Biochemist: Which surface of the Pyruvatibacter mobilis hemin receptor does our minibinder cover? Here are the sequences.

Target: MTPEQVDVVRSSFEVVADRADDAARHFYKKLFSIAPEVRPMFTSDMKAQGRMFVSMLSNVVDRLDRPEEIAPLLEGLAIRHRDYGVRPEHYGPVGAALLYAIAYVHQDEFNREIRGAWVEAFSLLANGMIESAENQVFSSTAAE

Starting binder: SESEKEELKKMQKKYLDDLMEFIKKNTGISDEELEAVKKMMEDIFKDQLKIFEETGASPEEMIKILENSLIPLLMAFS

This is the structural model for those sequences.
């Protein structure tokens, strides 16, 4: 992910944060439309839920230039939540719902550059998580 | 209320301690990486306190909301 793409994502997120309730509402509405089976995992207070999700996304966006600070949390969550019934087929719908919500709050200003930067951010974190696990194993072995 | 806010802070600390213990036990994450997770979660907790004050959710509901917000984050970036 280039420094320019990090800047694009951060600028795009300012629009999301300014319209956080709208972004979150459309994210969850789209998610539940694509993957209705995940709905029982969420509380009935969707306003607080949505605000909390946007806040977490803000913390991820703040660390896009340091993905090694995020990847360990994502790895730990993946292991801990394996038994919660979250399945790999749910990952695609969540990413799609997030892009939909970002596009919604951007209106006519959403373009291929913004979309591409967000897709690269998703890829960076996924790849960073894999590389972090491999580096821990190799670094431990090498330090022997 | 101030009493509920303090209860939420205690529940946040318990959640963090349990999460940190789980990650340390079940992954090969370094102490440095574990500290980075702790710092990120502490920033999230500060924002959660603001949301708590702005909504009618209970401290118990706020912890459930935290957990349910982490799952979509994982799914979006996995």
């Amino acid at each position: 992910m280039t420094p320019e793409q990090v800047d694009v994502v951060r600028s795009s997120f300012e629009v999301v944060a300014d319209r956080a309730d709208d972004a979150a509402r459309h994210f969850y509405k789209k998610l539940f439309s694509i993957a209705p089976e995940v709905r029982p995992m969420f509380t009935s207070d969707m306003k607080a839920q949505g605000r909390m999700f946007v806040s977490m996304l803000s913390n991820v966006v703040d660390r896009l230039d340091r993905p090694e600070e995020i990847a360990p949390l994502l790895e730990g969550l993946a292991i801990r939540h394996r038994d919660y019934g979250v399945r790999p087929e749910h990952y695609g719908p969540v990413g799609a719902a997030l892009l939909y919500a970002i596009a919604y709050v951007h209106q006519d200003e959403f373009n291929r550059e913004i979309r591409g930067a967000w897709v690269e951010a998703f890829s960076l974190l996924a790849n960073g998580m894999i590389e972090s696990a491999e580096n821990q194993v190799f670094s431990s072995t090498a330090a022997e | 209320s101030e009493s509920e806010k303090e209860e939420l802070k205690k529940m946040q600390k318990k959640y963090l301690d349990d999460l940190m213990e789980f990650i340390k036990k079940n992954t090969g994450i370094s102490d440095e990486e574990l500290e980075a997770v702790k710092k990120m979660m502490e920033d999230i907790f500060k924002d959660q306190l603001k949301i708590f004050e702005e909504t009618g959710a209970s401290p118990e509901e706020m912890i459930k909301i935290l957990e349910n917000s982490l799952i979509p984050l994982l799914m979006a970036f996995s």

Structural biologist: A mostly helical surface, with a hydrophobic pocket that receives the binder's third helix and a polar rim that meets the other two. All structures and outcomes here are model predictions, untested by experiment. Each candidate mutates the best binder so far, our reference.

Biochemist: Is the candidate with Ser30 to Met, Ile44 to Asn and Ser78 to His predicted to bind better?

Structural biologist: No, worse. In helix two, Asn44 hydrogen-bonds to target Asn59, but puts a polar group against target Met56, where isoleucine may fit better. Met30 finds no steady partner, and His78 merely preserves a contact.

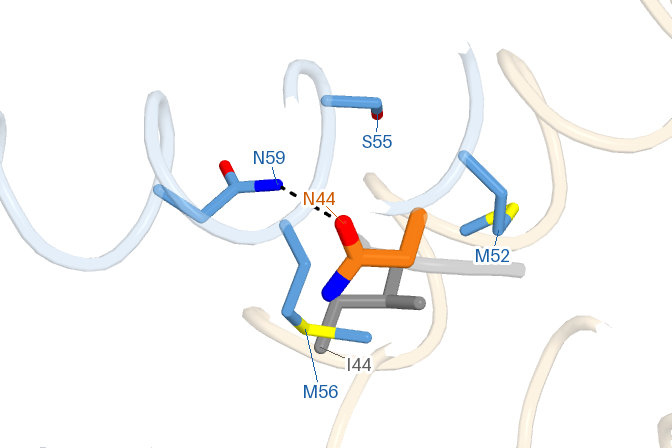
Ile44 to Asn near target Met56 and Asn59, with the old side chain gray, the new one orange and target residues blue. The close-ups each come from a single predicted structure, whose polar contacts are dashed; a bond that most other predictions lack is treated as absent in the text.

Biochemist: With Phe22 to Tyr, Asn68 to Gly and Met75 to Leu, does the modelled hold change?

Structural biologist: Yes, it weakens. Gly68 gives up a hydrogen bond to the backbone of target Met41 and may destabilize helix three. Leu75 loses target His90, while Tyr22 keeps phenylalanine's partners.

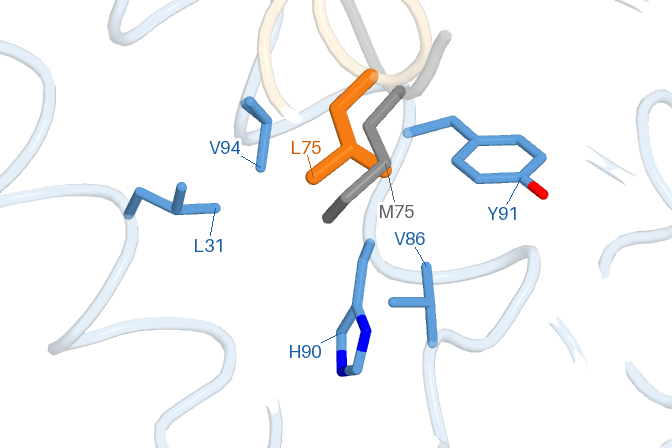
Met75 to Leu near target Val86, His90, Tyr91 and Val94.

Biochemist: Do Phe22 to Trp, Ser69 to Ala, Pro72 to Ser and Ala76 to Arg improve predicted binding, or are they a liability?

Structural biologist: Neither. Ala69 loses the hydrogen bond to target Gln49, and Ser72 loses target Phe27 and Phe42. Trp22 adds target Gly76, perhaps compensating, while Arg76 only grazes the pocket.

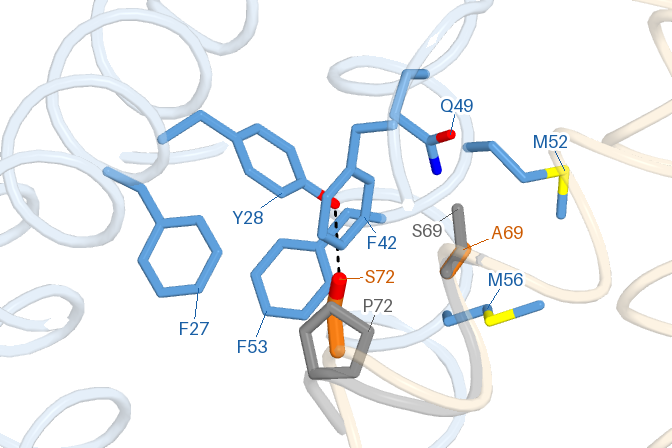
Ser69 to Ala and Pro72 to Ser near target Phe27, Phe42, Gln49 and Phe53.

Biochemist: Would Leu19 to Ile, Asp47 to Tyr and Met75 to Leu tighten or loosen the predicted grip?

Structural biologist: Loosen it greatly. Ile19 gains target Leu77, but Tyr47 trades a hydrogen bond to target Ser55 for bulky packing, possibly displacing helix two, which sheds contacts. Leu75 loses target His90 and Tyr91.

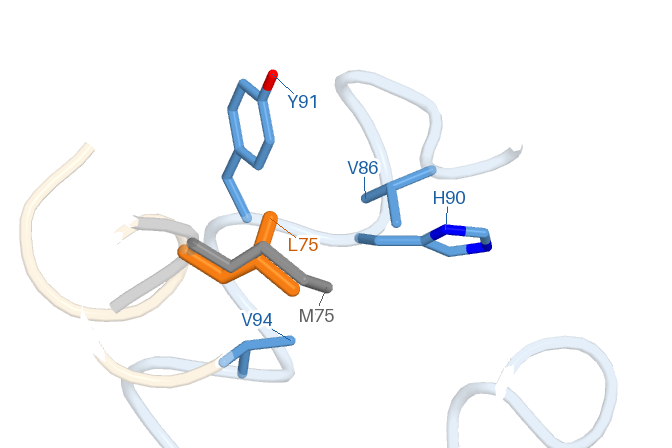
Met75 to Leu beside target Val86, His90, Tyr91 and Val94.

Biochemist: Are Val37 to Lys, Asp47 to Asn, Ile65 to Val and Leu66 to Met predicted to make a better binder?

Structural biologist: No, far worse, with no reliable placement on the target. Val37 rests against target Pro72 and Leu73 in the reference, so a charge there is one suspect among the four.

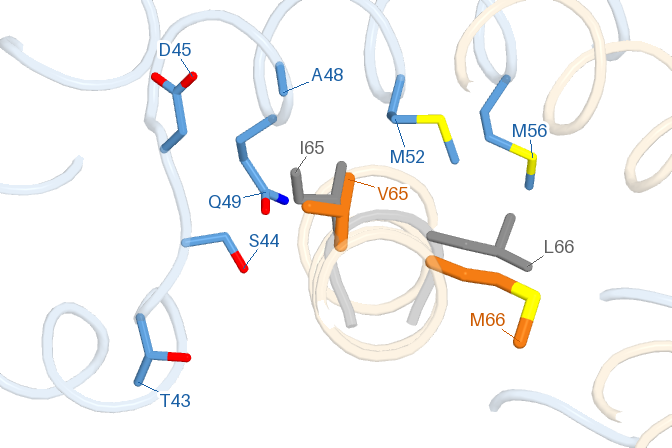
Ile65 to Val and Leu66 to Met near target Gln49, Met52 and Met56.

Biochemist: If we swap Tyr15 to Glu, Ile29 to Leu and Ile71 to Val, is the predicted hold any different?

Structural biologist: Not really. Tyr15 has little contact to lose, and Leu29 still meets target Pro72. The shorter Val71 keeps target His81 but no longer reaches target Met41.

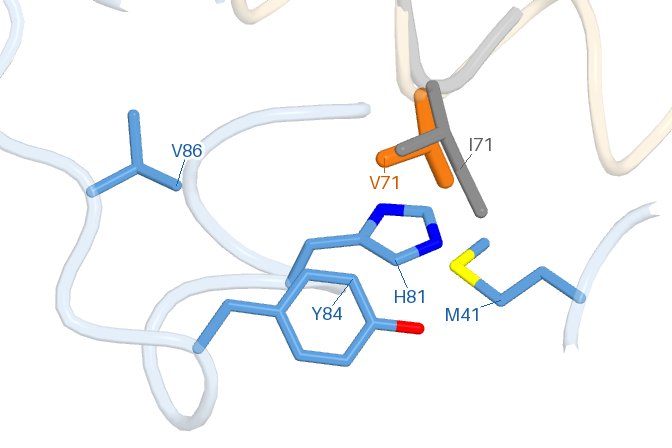
Ile71 to Val near target Met41 and His81.

Biochemist: Should Glu54 to Met and Ala76 to Pro help binding or hurt it?

Structural biologist: They are predicted to hurt. Met54 cannot keep the salt bridge to target Arg51. Pro76 touches target Tyr91 and Gly92, but lacks a backbone amide hydrogen and may distort helix three.

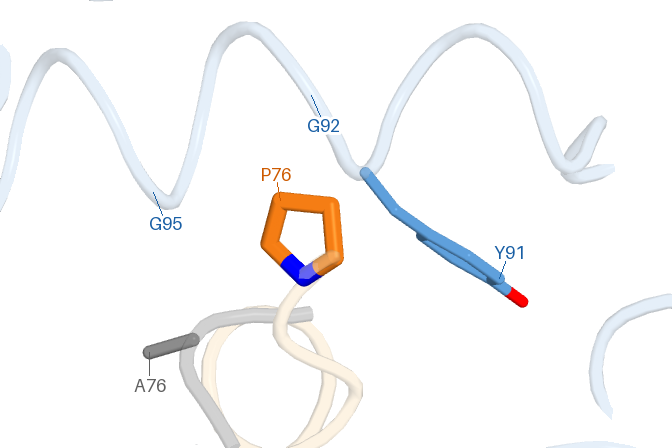
Ala76 to Pro near target Tyr91 and Gly92, with the old binder laid onto the new pose.

Biochemist: Would Phe22 to Gln and Ile29 to Leu tighten or loosen the modelled grip?

Structural biologist: Neither, likely. In helix one, Gln22 replaces packing against target Ile79 and Arg80 with a hydrogen bond to that arginine, apparently a fair exchange. Leu29 keeps its contact.

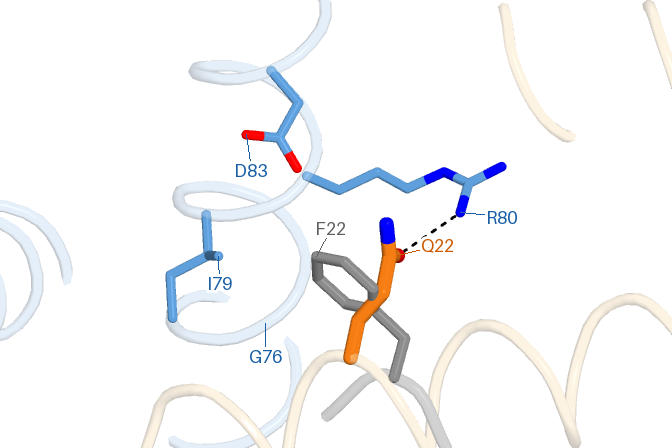
Phe22 to Gln near target Ile79 and Arg80.

Biochemist: Is the candidate with Asn26 to Asp, Leu66 to Met, Ser69 to Thr and Ile71 to Met predicted to be better?

Structural biologist: No, worse. The mutated positions keep their partners, and Met71 even adds target Tyr84 and Val86. The cost may lie nearby, where binder Glu67 loses its hydrogen bond to target His81.

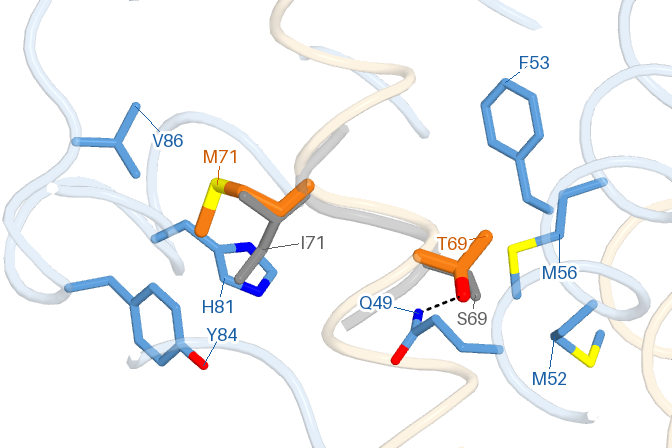
Ser69 to Thr and Ile71 to Met near target Gln49, His81, Tyr84 and Val86.

Biochemist: With Tyr15 to Thr, Lys39 to Gly, Lys64 to Ala and Ala76 to Gln, does the predicted hold change?

Structural biologist: Yes, it drops sharply. Gln76 gains a hydrogen bond to the backbone of target Gly95, but Ala64 loses target Thr43, and binder Glu67 loses its salt bridge to target Arg80. Gly39 may also weaken helix two.

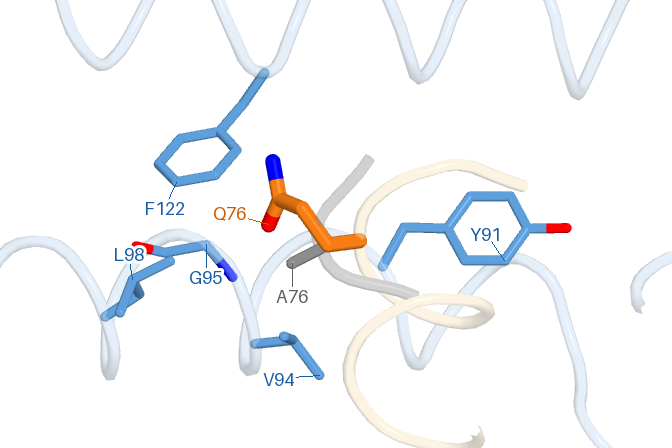
Ala76 to Gln near target Val94, Gly95 and Phe122.

Biochemist: Do Glu33 to Phe, Gln48 to Asp, Ile51 to Gly and Phe77 to Tyr improve predicted binding, or are they a liability?

Structural biologist: A severe liability, leaving the binder's position uncertain. In the reference, Gln48 and Ile51 cover target Met52, and Phe77 sits among target Leu57, Val60, Phe122 and Leu125. Stripping that cover or burying a hydroxyl could each be costly.

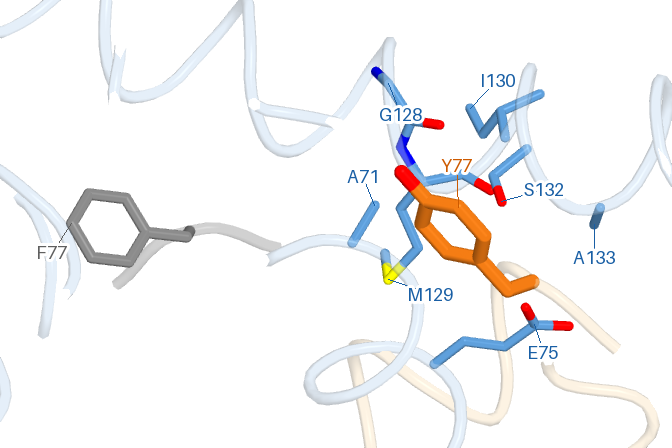
Phe77 to Tyr near target Gly128, Met129 and Ser132, with the variant laid onto the earlier design's pose.

Biochemist: Would Ile71 to Trp and Met75 to Leu tighten or loosen the predicted grip?

Structural biologist: Tighten it, making this the reference. The broad indole keeps target Met41 and His81 and adds target Val38 and Phe42. Leu75 also appears in two poorer candidates, so tryptophan seems the likelier contributor, though it is never tested alone.

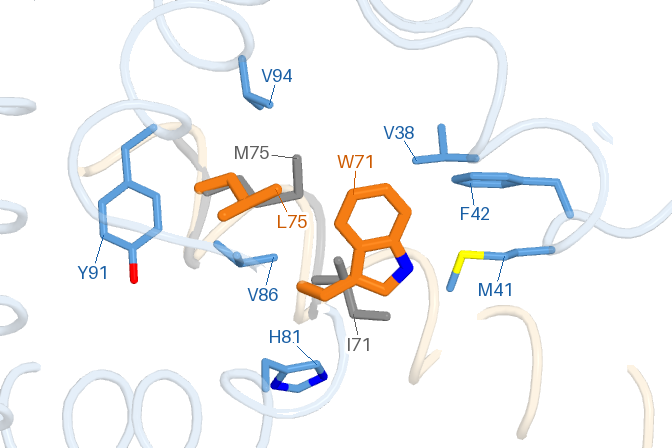
Ile71 to Trp and Met75 to Leu near target Val38, Phe42, His81 and Val94.

Biochemist: Are Ile29 to Lys, Ser69 to Asn and Pro72 to Leu predicted to make a better binder?

Structural biologist: Yes, and all three carry forward. In the loop, Lys29 adds a salt bridge to target Glu75 and hydrogen bonds to target Ser132. Asn69 bonds to target Tyr28 as well as Gln49. Leu72 reaches beyond target Phe27 to Tyr28, Phe42, Phe53 and Val94, plausibly filling that aromatic pocket better than proline.

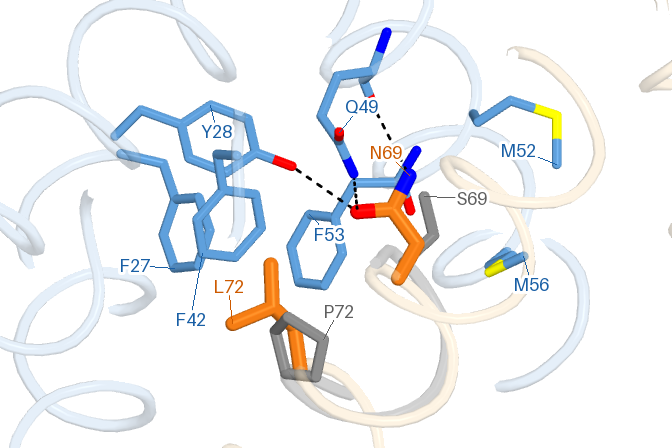
Ser69 to Asn and Pro72 to Leu near target Tyr28, Phe42, Gln49 and Phe53.

Biochemist: If we swap Ile23 to Leu, Lys39 to Asn and Ala76 to Leu, does the modelled hold differ?

Structural biologist: Not really. Leu76 settles against target Val94, Leu98 and Phe122, and Leu23 against target Gly76, while Asn39 stays peripheral. Binder Lys29 loses its bonds to target Ser132, perhaps cancelling the gains.

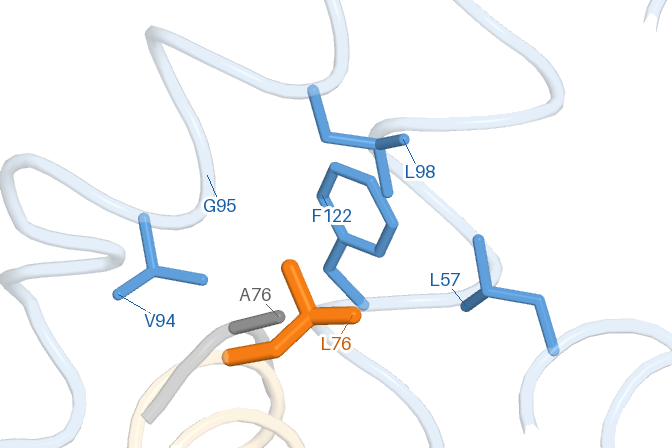
Ala76 to Leu near target Val94, Leu98 and Phe122.

Biochemist: Are Leu74 to Met and Ala76 to Leu predicted to help or hurt?

Structural biologist: Neither. Met74 adds target His81 and Leu76 again fills space, but binder Lys29 again lets go of target Ser132. Extra packing doesn't guarantee improvement.

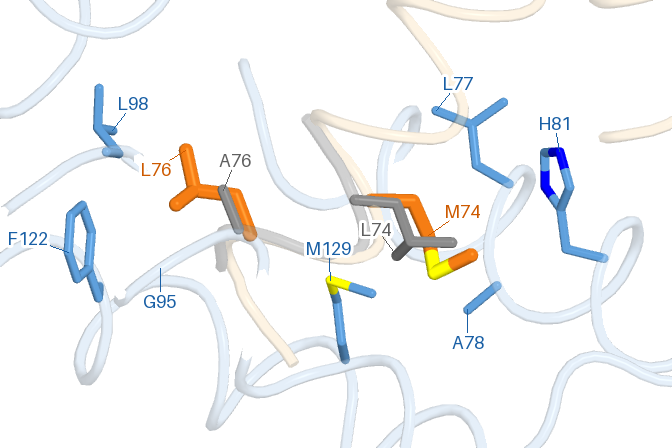
Leu74 to Met and Ala76 to Leu near target His81, Leu98 and Phe122.

Biochemist: Would Leu19 to Glu, Thr27 to Ala and Leu74 to Met tighten or loosen the predicted grip?

Structural biologist: Neither, likely. Glu19 forms a salt bridge with target Arg80 as binder Tyr15 loses its bond there, so the arginine may simply change partners. Ala27 trades packing on target Glu75 for a backbone bond to target Gln136, and Met74 loses target Met129.

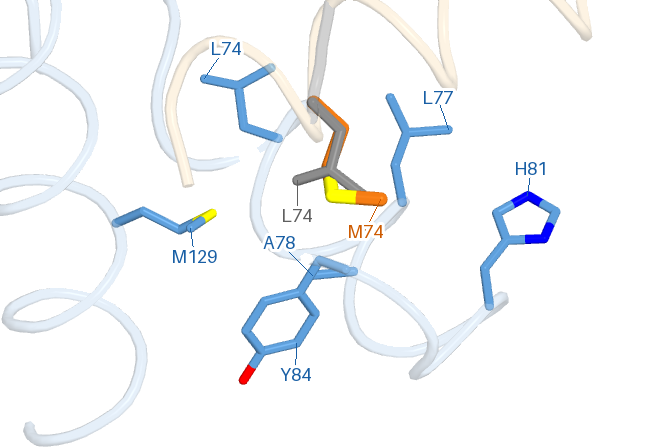
Leu74 to Met near target Leu77, Ala78 and Met129.

Biochemist: Is the candidate with Asn26 to Lys, Met40 to Leu, Ala57 to Leu and Leu74 to Met predicted to be better?

Structural biologist: Yes, it becomes the reference. Lys26 packs against target Ile79 and forms a salt bridge with target Asp83. Leu57 reaches target Asp45 from a loop, and Leu40 keeps most of methionine's partners. Met74 exchanges target Met129 for His81 and Tyr91, but it also appears in two neutral candidates, so the other mutations may matter more.

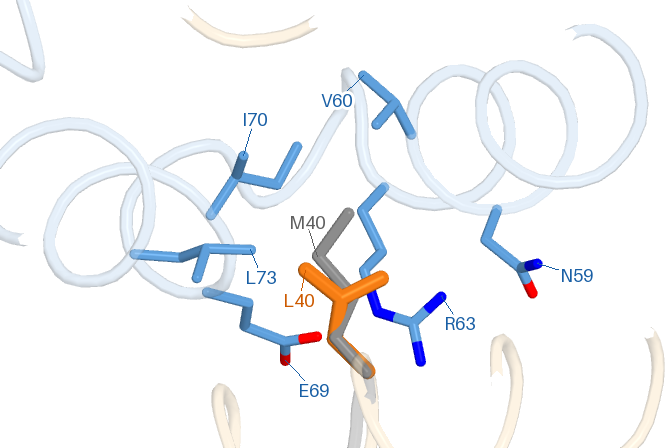
Met40 to Leu near target Asn59, Arg63, Ile70 and Leu73.

Biochemist: Where does that leave us?

Structural biologist: That candidate is the best overall, with a confidently modelled interface and far better predicted binding than the start.

Final binder: SESEKEELKKMQKKYLDDLMEFIKKKTGKSDEELEAVKKLMEDIFKDQLKIFEETGLSPEEMIKILENNLWLLMLAFS

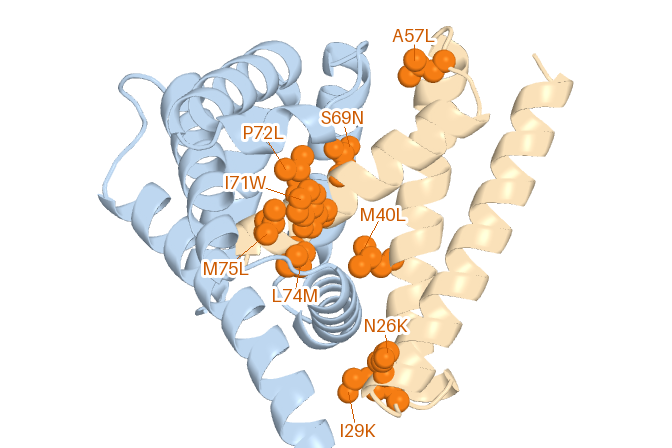
The final complex, with the target pale blue, the binder pale orange and side chains that differ from the start as orange spheres.

Biochemist: What does this target want from a binder?

Structural biologist: The predictions favor a hydrophobic third helix filling the pocket: a large aromatic at binder position 71, leucine or methionine from 72 through 75, and Phe77, with Asn69 bonding to target Gln49. Helix two supplies nonpolar Val37, Leu40, Ile44 and Ile51. At the rim, they favor complementary charges, with binder Asp43, Glu54 and Lys26 facing target Arg63, Arg51 and Asp83, plus hydrogen bonds from binder Lys29 and Asp47.

They appear to disfavor glycine within helices, proline at binder position 76, bulk at 47, and polar replacements at 37, 44 or 77. Since the mutations always come in groups, those individual assignments remain inferences.